The binder covers a patch of strands and adjoining loops on a copper-binding protein from Rhodobacterales, a surface that mixes aromatic and aliphatic side chains with amides and acidic groups.

Target sequence: MRNIRFALASAAFLTGASGALAEVHEVQILNGAYFPPTVYAKTGDSIVFYNASFSEHVVGAPTKEWSSDKIPVDGSFTLLLDETTPARFEGEAHDATYMEGEIVLTAVVN

The binder is a nanobody (VHH) that starts as: DVQLQASGGGSVQAGGSLRLSCVASQNLSGYVAYGWYRQVPGSQRERVALIISGFTQYAGSVEGRFTISRDNAKNSIYLQMNNLKPEDSAVYYCRATGLDSYWGQGTQVTVSS

Co-folded model of the target and the binder:
């Protein structure tokens, strides 16, 4: 079994507190949908796409600025967010169902 | 860490039913998906069912016969297994999936023909 275990707090925040803490957002890849379908995040955060479906999956921006490799069942792909990250991501389910999600980048300060 | 306890395995004749239970020690961030996996000696673990926020998914080999459900108040996940077949015999594990993954202890299901 090759699952990596770590405490949620430890896994999400290994950097120091020199500024706003980077957060790690989880998106589950399901059979036919992403969950959550909308991620509210800040520049500097990451999204971990976890493949909870029953088949390999490729997720990427519709504009093709980024794309994962094939993510195996129970595998993951991490996307670092910056100000140029497109607002949408997409993929296809095993049965060719179109899947889409959205990233809403919020203000860095408050 | 998330701790998982699976129970409810046993022996049953083909065509019978069993209900497995899994209790998780905590709910992680509201994005935690729970799954049931099974493993026979010499094979990799196979995911047979998944539930997250009320959405359910099944492996084709068990669809229509197995039902996963969740009791949020008890932080528990169940697997109702109906019309069991000898090929369903395996050690069954529950798993919380997400940024971290933790396997519960297994519970043996044995289906005799």
């Amino acid at each position: 079994m090759r699952n990596i275990r770590f405490a949620l707090a430890s896994a999400a925040f290994l950097t120091g507190a020199s500024g706003a803490l980077a957060e790690v957002h989880e998106v589950q890849i399901l059979n036919g949908a992403y969950f959550p379908p909308t991620v509210y995040a800040k520049t500097g955060d990451s999204i971990v796409f976890y493949n909870a479906s029953f088949s390999e999956h490729v997720v990427g921006a519709p504009t093709k600025e980024w794309s994962s490799d094939k993510i195996p069942v129970d595998g993951s792909f991490t996307l670092l967010l910056d100000e140029t990250t497109p607002a949408r991501f997409e993929g296809e389910a095993h049965d060719a169902t179109y899947m889409e999600g959205e990233i809403v980048l919020t203000a860095v300060v408050n | 860490d998330v701790q998982l306890q699976a129970s409810g395995g046993g022996s049953v004749q083909a065509g019978g039913s069993l209900r497995l239970s899994c209790v998780a020690s905590q709910n992680l961030s509201g994005y935690v998906a729970y799954g049931w996996y099974r493993q026979v000696p010499g094979s990799q673990r196979e995911r047979v069912a998944l539930i997250i926020s009320g959405f359910t998914q099944y492996a084709g080999s068990v669809e229509g016969r197995f039902t996963i459900s969740r009791d949020n108040a008890k932080n528990s996940i169940y697997l109702q297994m109906n019309n069991l077949k000898p090929e369903d015999s395996a050690v069954y594990y529950c798993r919380a999936t997400g940024l971290d993954s933790y396997w519960g202890q297994g519970t043996q299901v044995t289906v005799s023909s």

Numbering runs sequentially along each chain and follows no antibody scheme. Residues belong to the binder unless marked as the target's. Every verdict on binding, like every structure, comes from computation rather than measurement.

## Step 1: CDR1 and CDR2

With S29D/G30L/I52V, the modelled interface improves over the start, and this variant becomes the parent sequence. The starting nanobody cannot be placed reliably on the target, whereas this one settles with V52 in CDR2 against target L30, a natural pairing of aliphatic side chains. In CDR1, D29 and L30 make no lasting contact. The valine is the visible link, but its effect cannot be separated from theirs.

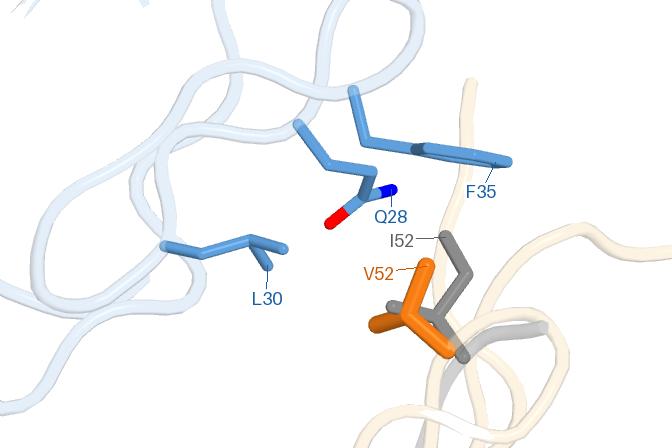
I52V beside target Q28, L30 and F35, with the old side chain gray, the new one orange and target residues blue. Each close-up shows one of several predicted models, with close polar atoms joined by dashes; the discussion ignores those that don't recur across predictions.

## Step 2: Positions 52, 95 and 99

V52M/R95V/L99W is predicted to diminish binding sharply and is dropped. In the parent sequence, V52 meets target L30, R95 grazes target Y50 and D74, and L99 rests on target V48 while making a backbone hydrogen bond to target E26. The variant has no dependable placement. Added bulk at 52 or 99, or the lost charge at 95, could be responsible.

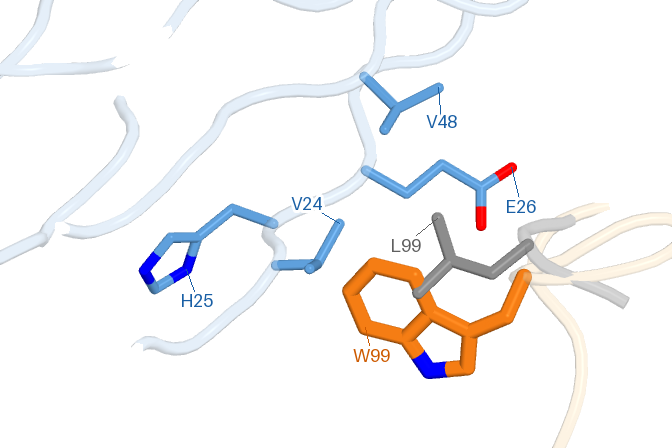
L99W laid onto the parent pose, near target V24, E26 and V48.

## Step 3: Positions 55 and 97

F55I/T97Q makes the modelled interaction stronger, and both substitutions are carried forward. F55 has no steady partner, while I55 lightly touches target L30. In CDR3, the hydrogen bond from T97 to target Q28 gives way to packing of the longer Q97 against target Y50. Elsewhere, Y31 replaces V32 on target F35 and L50 reaches target L30, so the benefit may be spread across the interface.

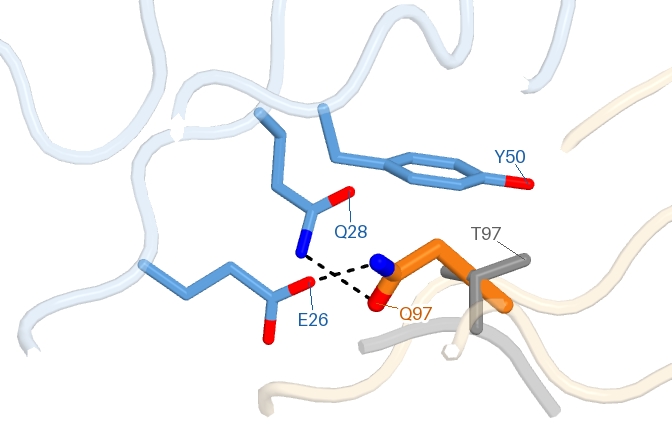
T97Q with target E26, Q28 and Y50.

## Step 4: Positions 55 and 59

The modelled interface deteriorates with I55Y/A59V, so the parent sequence stays. Y55 lies against target L30 and F35, more contact than I55 makes, and V59 sits on target F54 as alanine does. However, the binder shifts. V32 gains target Q28 and Q57 bonds to the backbone of target A52, but Y31 leaves target F35 and L50 leaves target L30 and F54. The larger ring may win local contact at the cost of packing elsewhere.

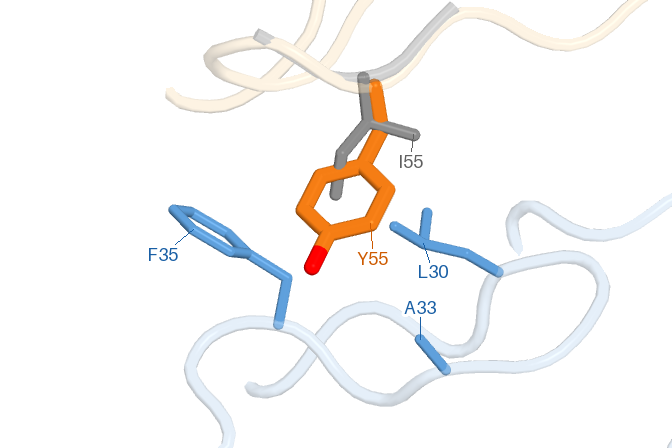
I55Y near target L30, A33 and F35, with the old binder laid onto the new pose.

## Step 5: Positions 31 and 59

Y31D/A59V leaves predicted binding essentially unchanged and is not kept. The Y31 ring lies on target F35, whereas D31 only brushes target Q28 and F35. V59 retains target F54, and L50 loses target L30. The aromatic contact at 31 appears dispensable here, unless the valine compensates for it.

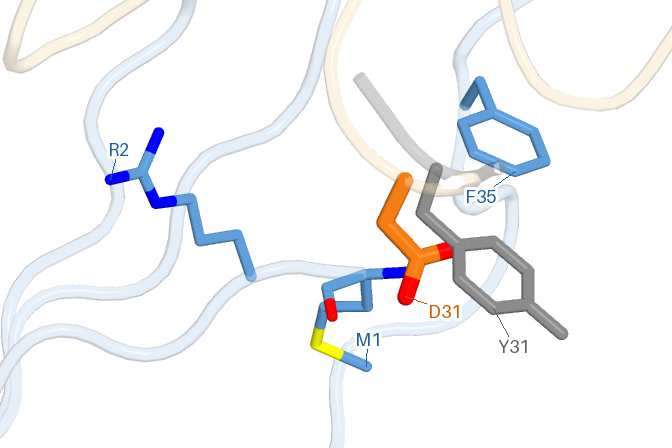
Y31D with target M1, R2 and F35.

## Step 6: Positions 57 and 58

After Q57G/Y58L the modelled interaction gets much weaker, and the pair is discarded. Q57 normally fits against target N31 and F54 and hydrogen-bonds to the backbone of target N31, while Y58 only skims target F54. No convincing arrangement remains for the variant. Glycine removes the bonding side chain and loosens the backbone, a plausible cause, although L58 may contribute.

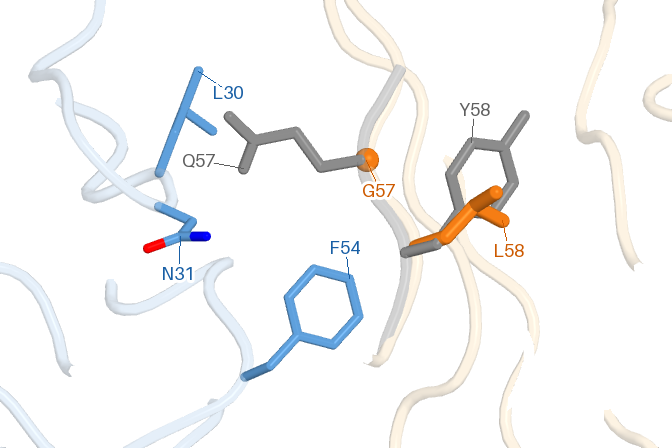
Q57G/Y58L superimposed on the parent pose, beside target L30, N31 and F54.

## Step 7: Positions 50 and 97

L50F/Q97K is predicted to diminish binding and is not adopted. K97 keeps target Y50 and adds a salt bridge to target E26, but the binder moves, with F50 on target Y50 instead of leucine's partners, target L30 and F54. R47 gains a hydrogen bond to target Y50 and V52 reaches target Q28 and A52, while Y31 and V52 both lose target F35. The new contacts apparently do not repay the lost hydrophobic packing.

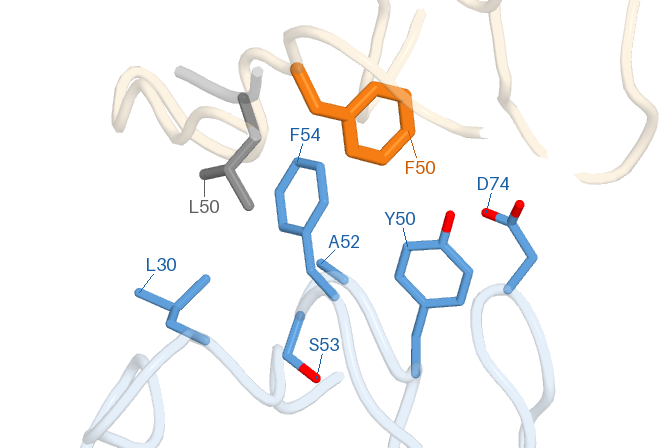
L50F among target L30, Y50, A52 and F54.

## Step 8: Positions 50, 58 and 97

With L50S/Y58W/Q97H, the modelled interface deteriorates severely, and the parent sequence stands. The variant cannot be positioned with any certainty. Serine gives up the nonpolar bulk that L50 lays on target L30 and F54, tryptophan enlarges a residue that hardly reaches target F54, and histidine puts a rigid ring where Q97 meets target Y50. Any of these could matter.

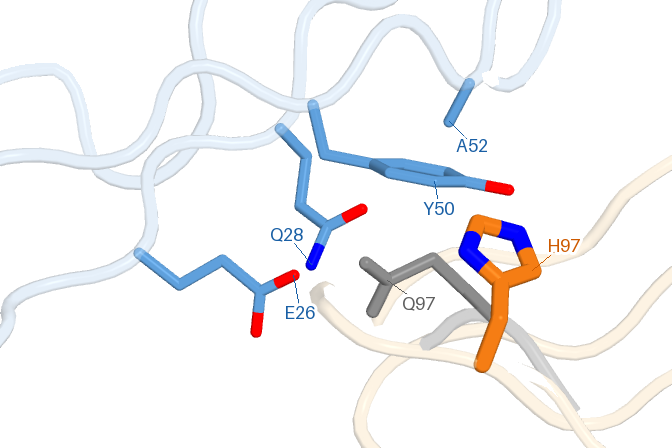
Q97H laid onto the parent pose, with target E26, Q28, Y50 and A52.

## Step 9: Positions 55 and 58

I55V/Y58P greatly weakens the modelled interaction and is set aside. I55 and Y58 make only glancing contact, with target L30 and F54 respectively, so their contacts do not explain why the variant lacks a reliable placement. Proline restricts the backbone and removes an amide hydrogen, which might disturb the neighbouring Q57 and A59.

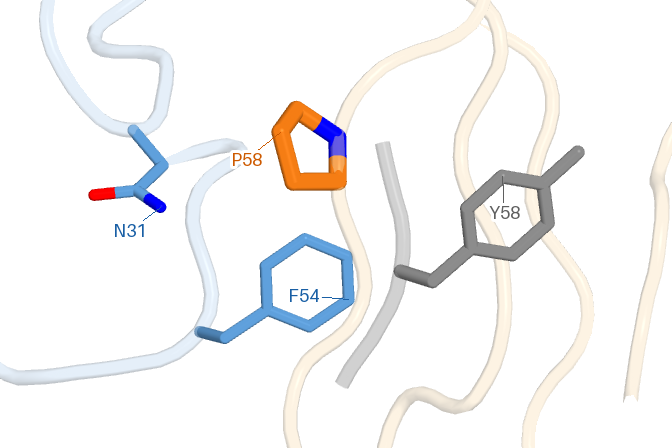
Y58P overlaid on the parent pose, near target N31 and F54.

## Step 10: Positions 53 and 58

S53D/Y58Q is predicted to boost binding and joins the parent sequence. D53 lies against target F35 as serine does, and Q58 remains at the fringe of target F54. V32 gains target Q28, while Y31 loses target F35 and L50 loses target L30 and F54. These contacts offer no clear reason for the gain.

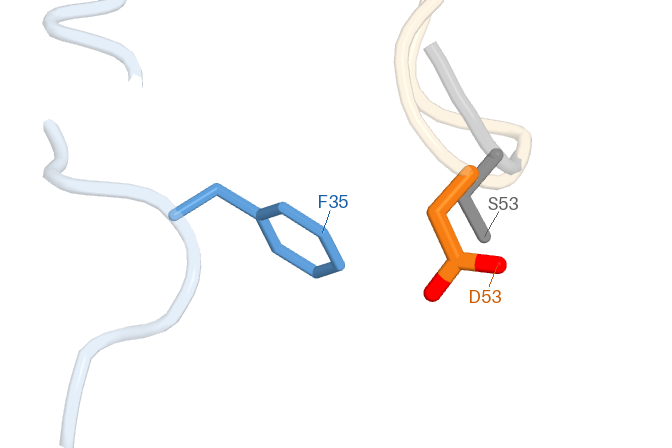
S53D next to target F35.

## Step 11: Positions 50, 58 and 97 revisited

A large loss of predicted binding follows L50F/Q58L/Q97Y, and none of the three is kept. In the parent sequence, L50 now rests on target A52, and Q97 hydrogen-bonds to target Q28 and Y50 while lying against the latter. The variant finds no trustworthy orientation. Tyrosine may be unable to reproduce the amide's bonds, though F50 and L58 have each appeared in weaker models already.

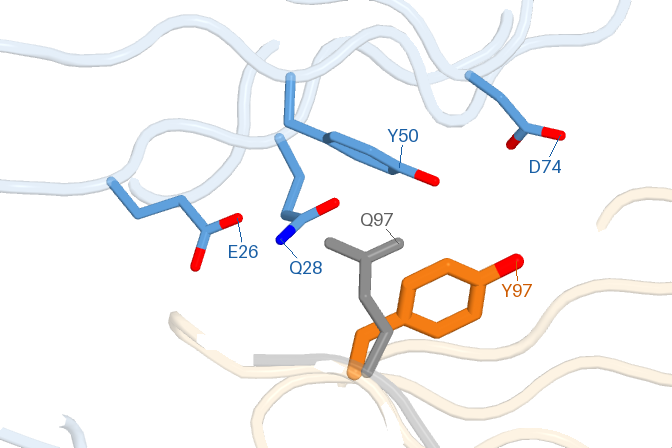
Q97Y with target E26, Q28, Y50 and D74.

## Step 12: Positions 53 and 95

The modelled interaction gets weaker with D53K/R95Q, leaving the parent sequence in place. K53 still contacts target F35 despite the charge reversal. R95 forms a salt bridge with target D74 and a hydrogen bond to target Y50, whereas the shorter, neutral Q95 merely grazes that tyrosine. Losing these bonds is the likelier cause, and a regained contact between L50 and target F54 does not rescue the variant.

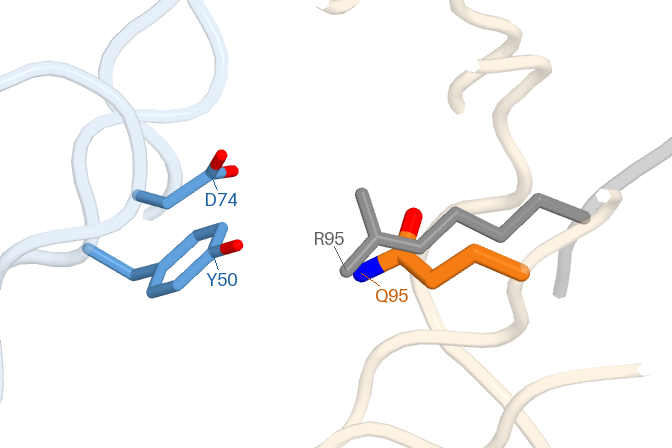
R95Q beside target Y50 and D74.

## Step 13: Positions 50 and 54

L50V/G54T improves the modelled interface greatly and gives the new parent sequence. V50 sits on target F54, where L50 meets target A52; position 54 has no steady contact before or after. In CDR1, L30 and Y31 gain target F35, and Y31 adds a backbone hydrogen bond to target Q28. V32 releases target Q28, and Q57 releases target F54. The shorter valine may let the binder seat better, or threonine may stiffen CDR2, and the step cannot distinguish the two.

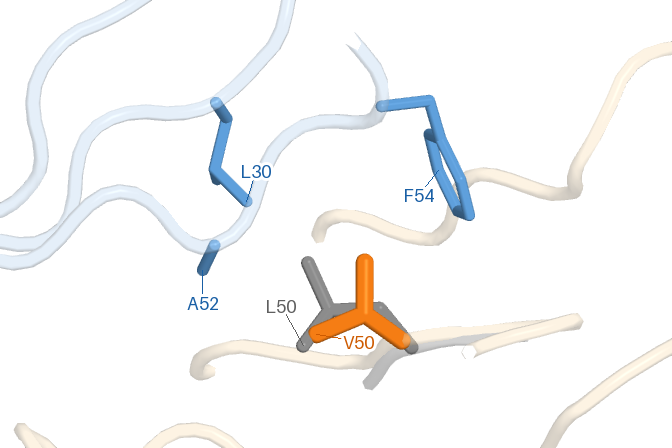
L50V with target L30, A52 and F54.

## Step 14: Positions 31, 58 and 95

Under Y31R/Q58S/R95K, the modelled interaction holds about level, and the parent sequence is retained. R31 keeps the backbone bond to target Q28 but packs against target E26 instead of target F35 and P36. S58, like glutamine, just reaches target F54. K95 loses the hydrogen bond to target Y50 yet preserves the salt bridge with target D74, suggesting that positive charge is the main requirement there.

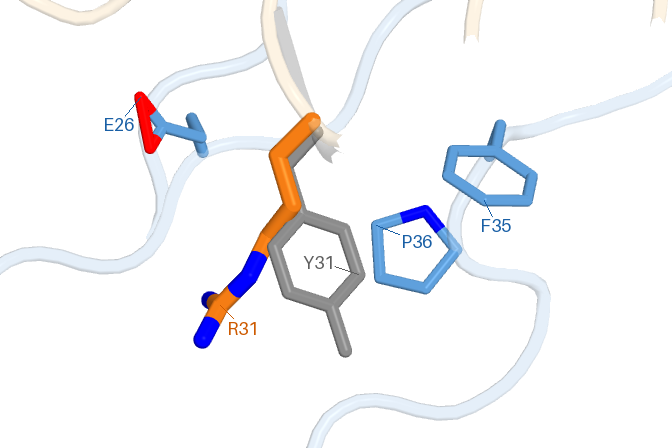
Y31R near target E26, F35 and P36.

## Step 15: Positions 50 and 52

V50I/V52S is predicted to diminish binding heavily and is dropped. V50 contacts target F54, and V52 nestles among target Q28, L30 and F35; the variant has no well-defined placement. A small polar serine probably suits this largely hydrophobic spot poorly, although the extra carbon of I50 could also interfere.

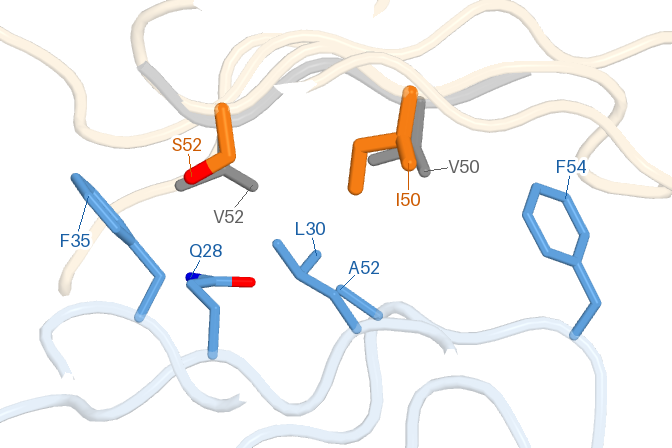
V50I/V52S laid onto the parent pose, with target Q28, L30, F35 and F54.

## Step 16: Positions 31 and 33

With Y31R/A33I, the modelled interface deteriorates markedly, and the parent sequence is unchanged. R31 only brushes target E26 and Q28, without tyrosine's backbone bond or its packing on target F35 and P36. I33 keeps alanine's contact with target Q28 and adds target A52, but L30 loses target F35, V50 loses target F54 and V52 loses target Q28. Since R31 is tolerated in step 14, albeit with different partners, crowding by I33 is the more likely explanation.

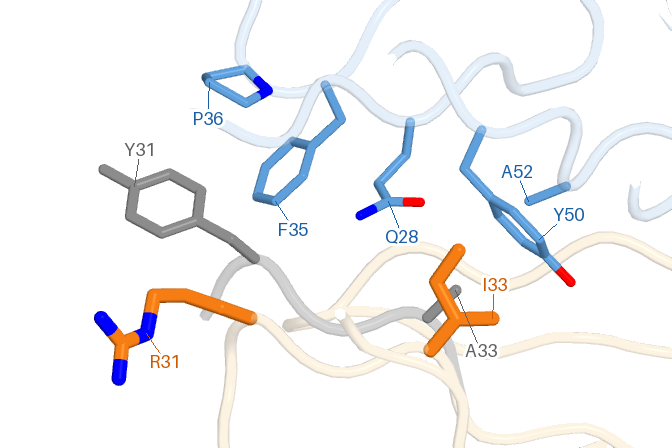
Y31R/A33I among target Q28, F35, P36 and A52.

## The resulting design

The best design is the one from step 13, carrying S29D/G30L/L50V/I52V/S53D/G54T/F55I/Y58Q/T97Q. Its interface is modelled with confidence, and its predicted binding is far stronger than that of the start.

Final sequence: DVQLQASGGGSVQAGGSLRLSCVASQNLDLYVAYGWYRQVPGSQRERVAVIVDTITQQAGSVEGRFTISRDNAKNSIYLQMNNLKPEDSAVYYCRAQGLDSYWGQGTQVTVSS

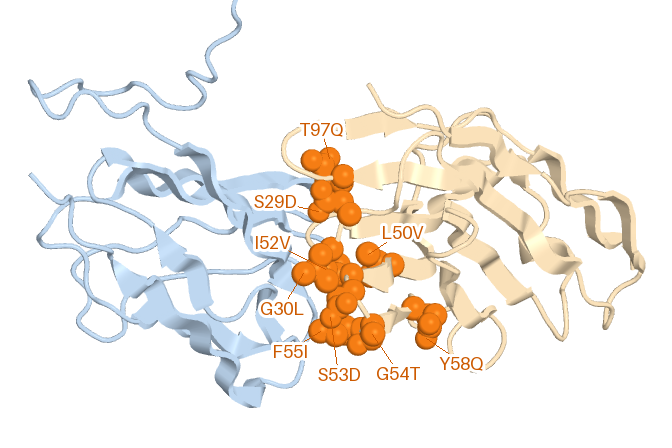
The whole final complex, with the target pale blue, the binder pale orange and side chains that differ from the start as orange spheres.

## What this target wants

The predictions favor compact nonpolar side chains over target L30, F35 and F54. V52 and I55 cover target L30, V50 and A59 meet target F54, and L30, Y31, V52 and D53 gather around target F35. A small residue at 33 appears to suit the approach to target Q28.

Around this packing, the models favor specific polar partners. Target D74 takes a positive charge at 95, either arginine or lysine, along with a salt bridge from framework R47 and a hydrogen bond from framework Y37. R47 also bonds to the backbone of target N51, A52 and S53, though neither framework residue is tested by substitution. Glutamine fits at 57, bonding to the backbone of target N31, and at 97, against target Y50. L99 covers target V24 and E26, and backbone hydrogen bonds tie positions 31 and 97 to target Q28 and position 99 to target E26.

Position 31 seems tolerant, and 58 accepts polar glutamine or serine. The predictions disfavor variants with more bulk at 33, 50 or 99, serine at 50 or 52, methionine at 52, tyrosine at 55, glycine at 57, leucine, tryptophan or proline at 58, a neutral residue at 95, or lysine or a ring at 97. Each of these appears only alongside other substitutions, so the individual warnings are inferences.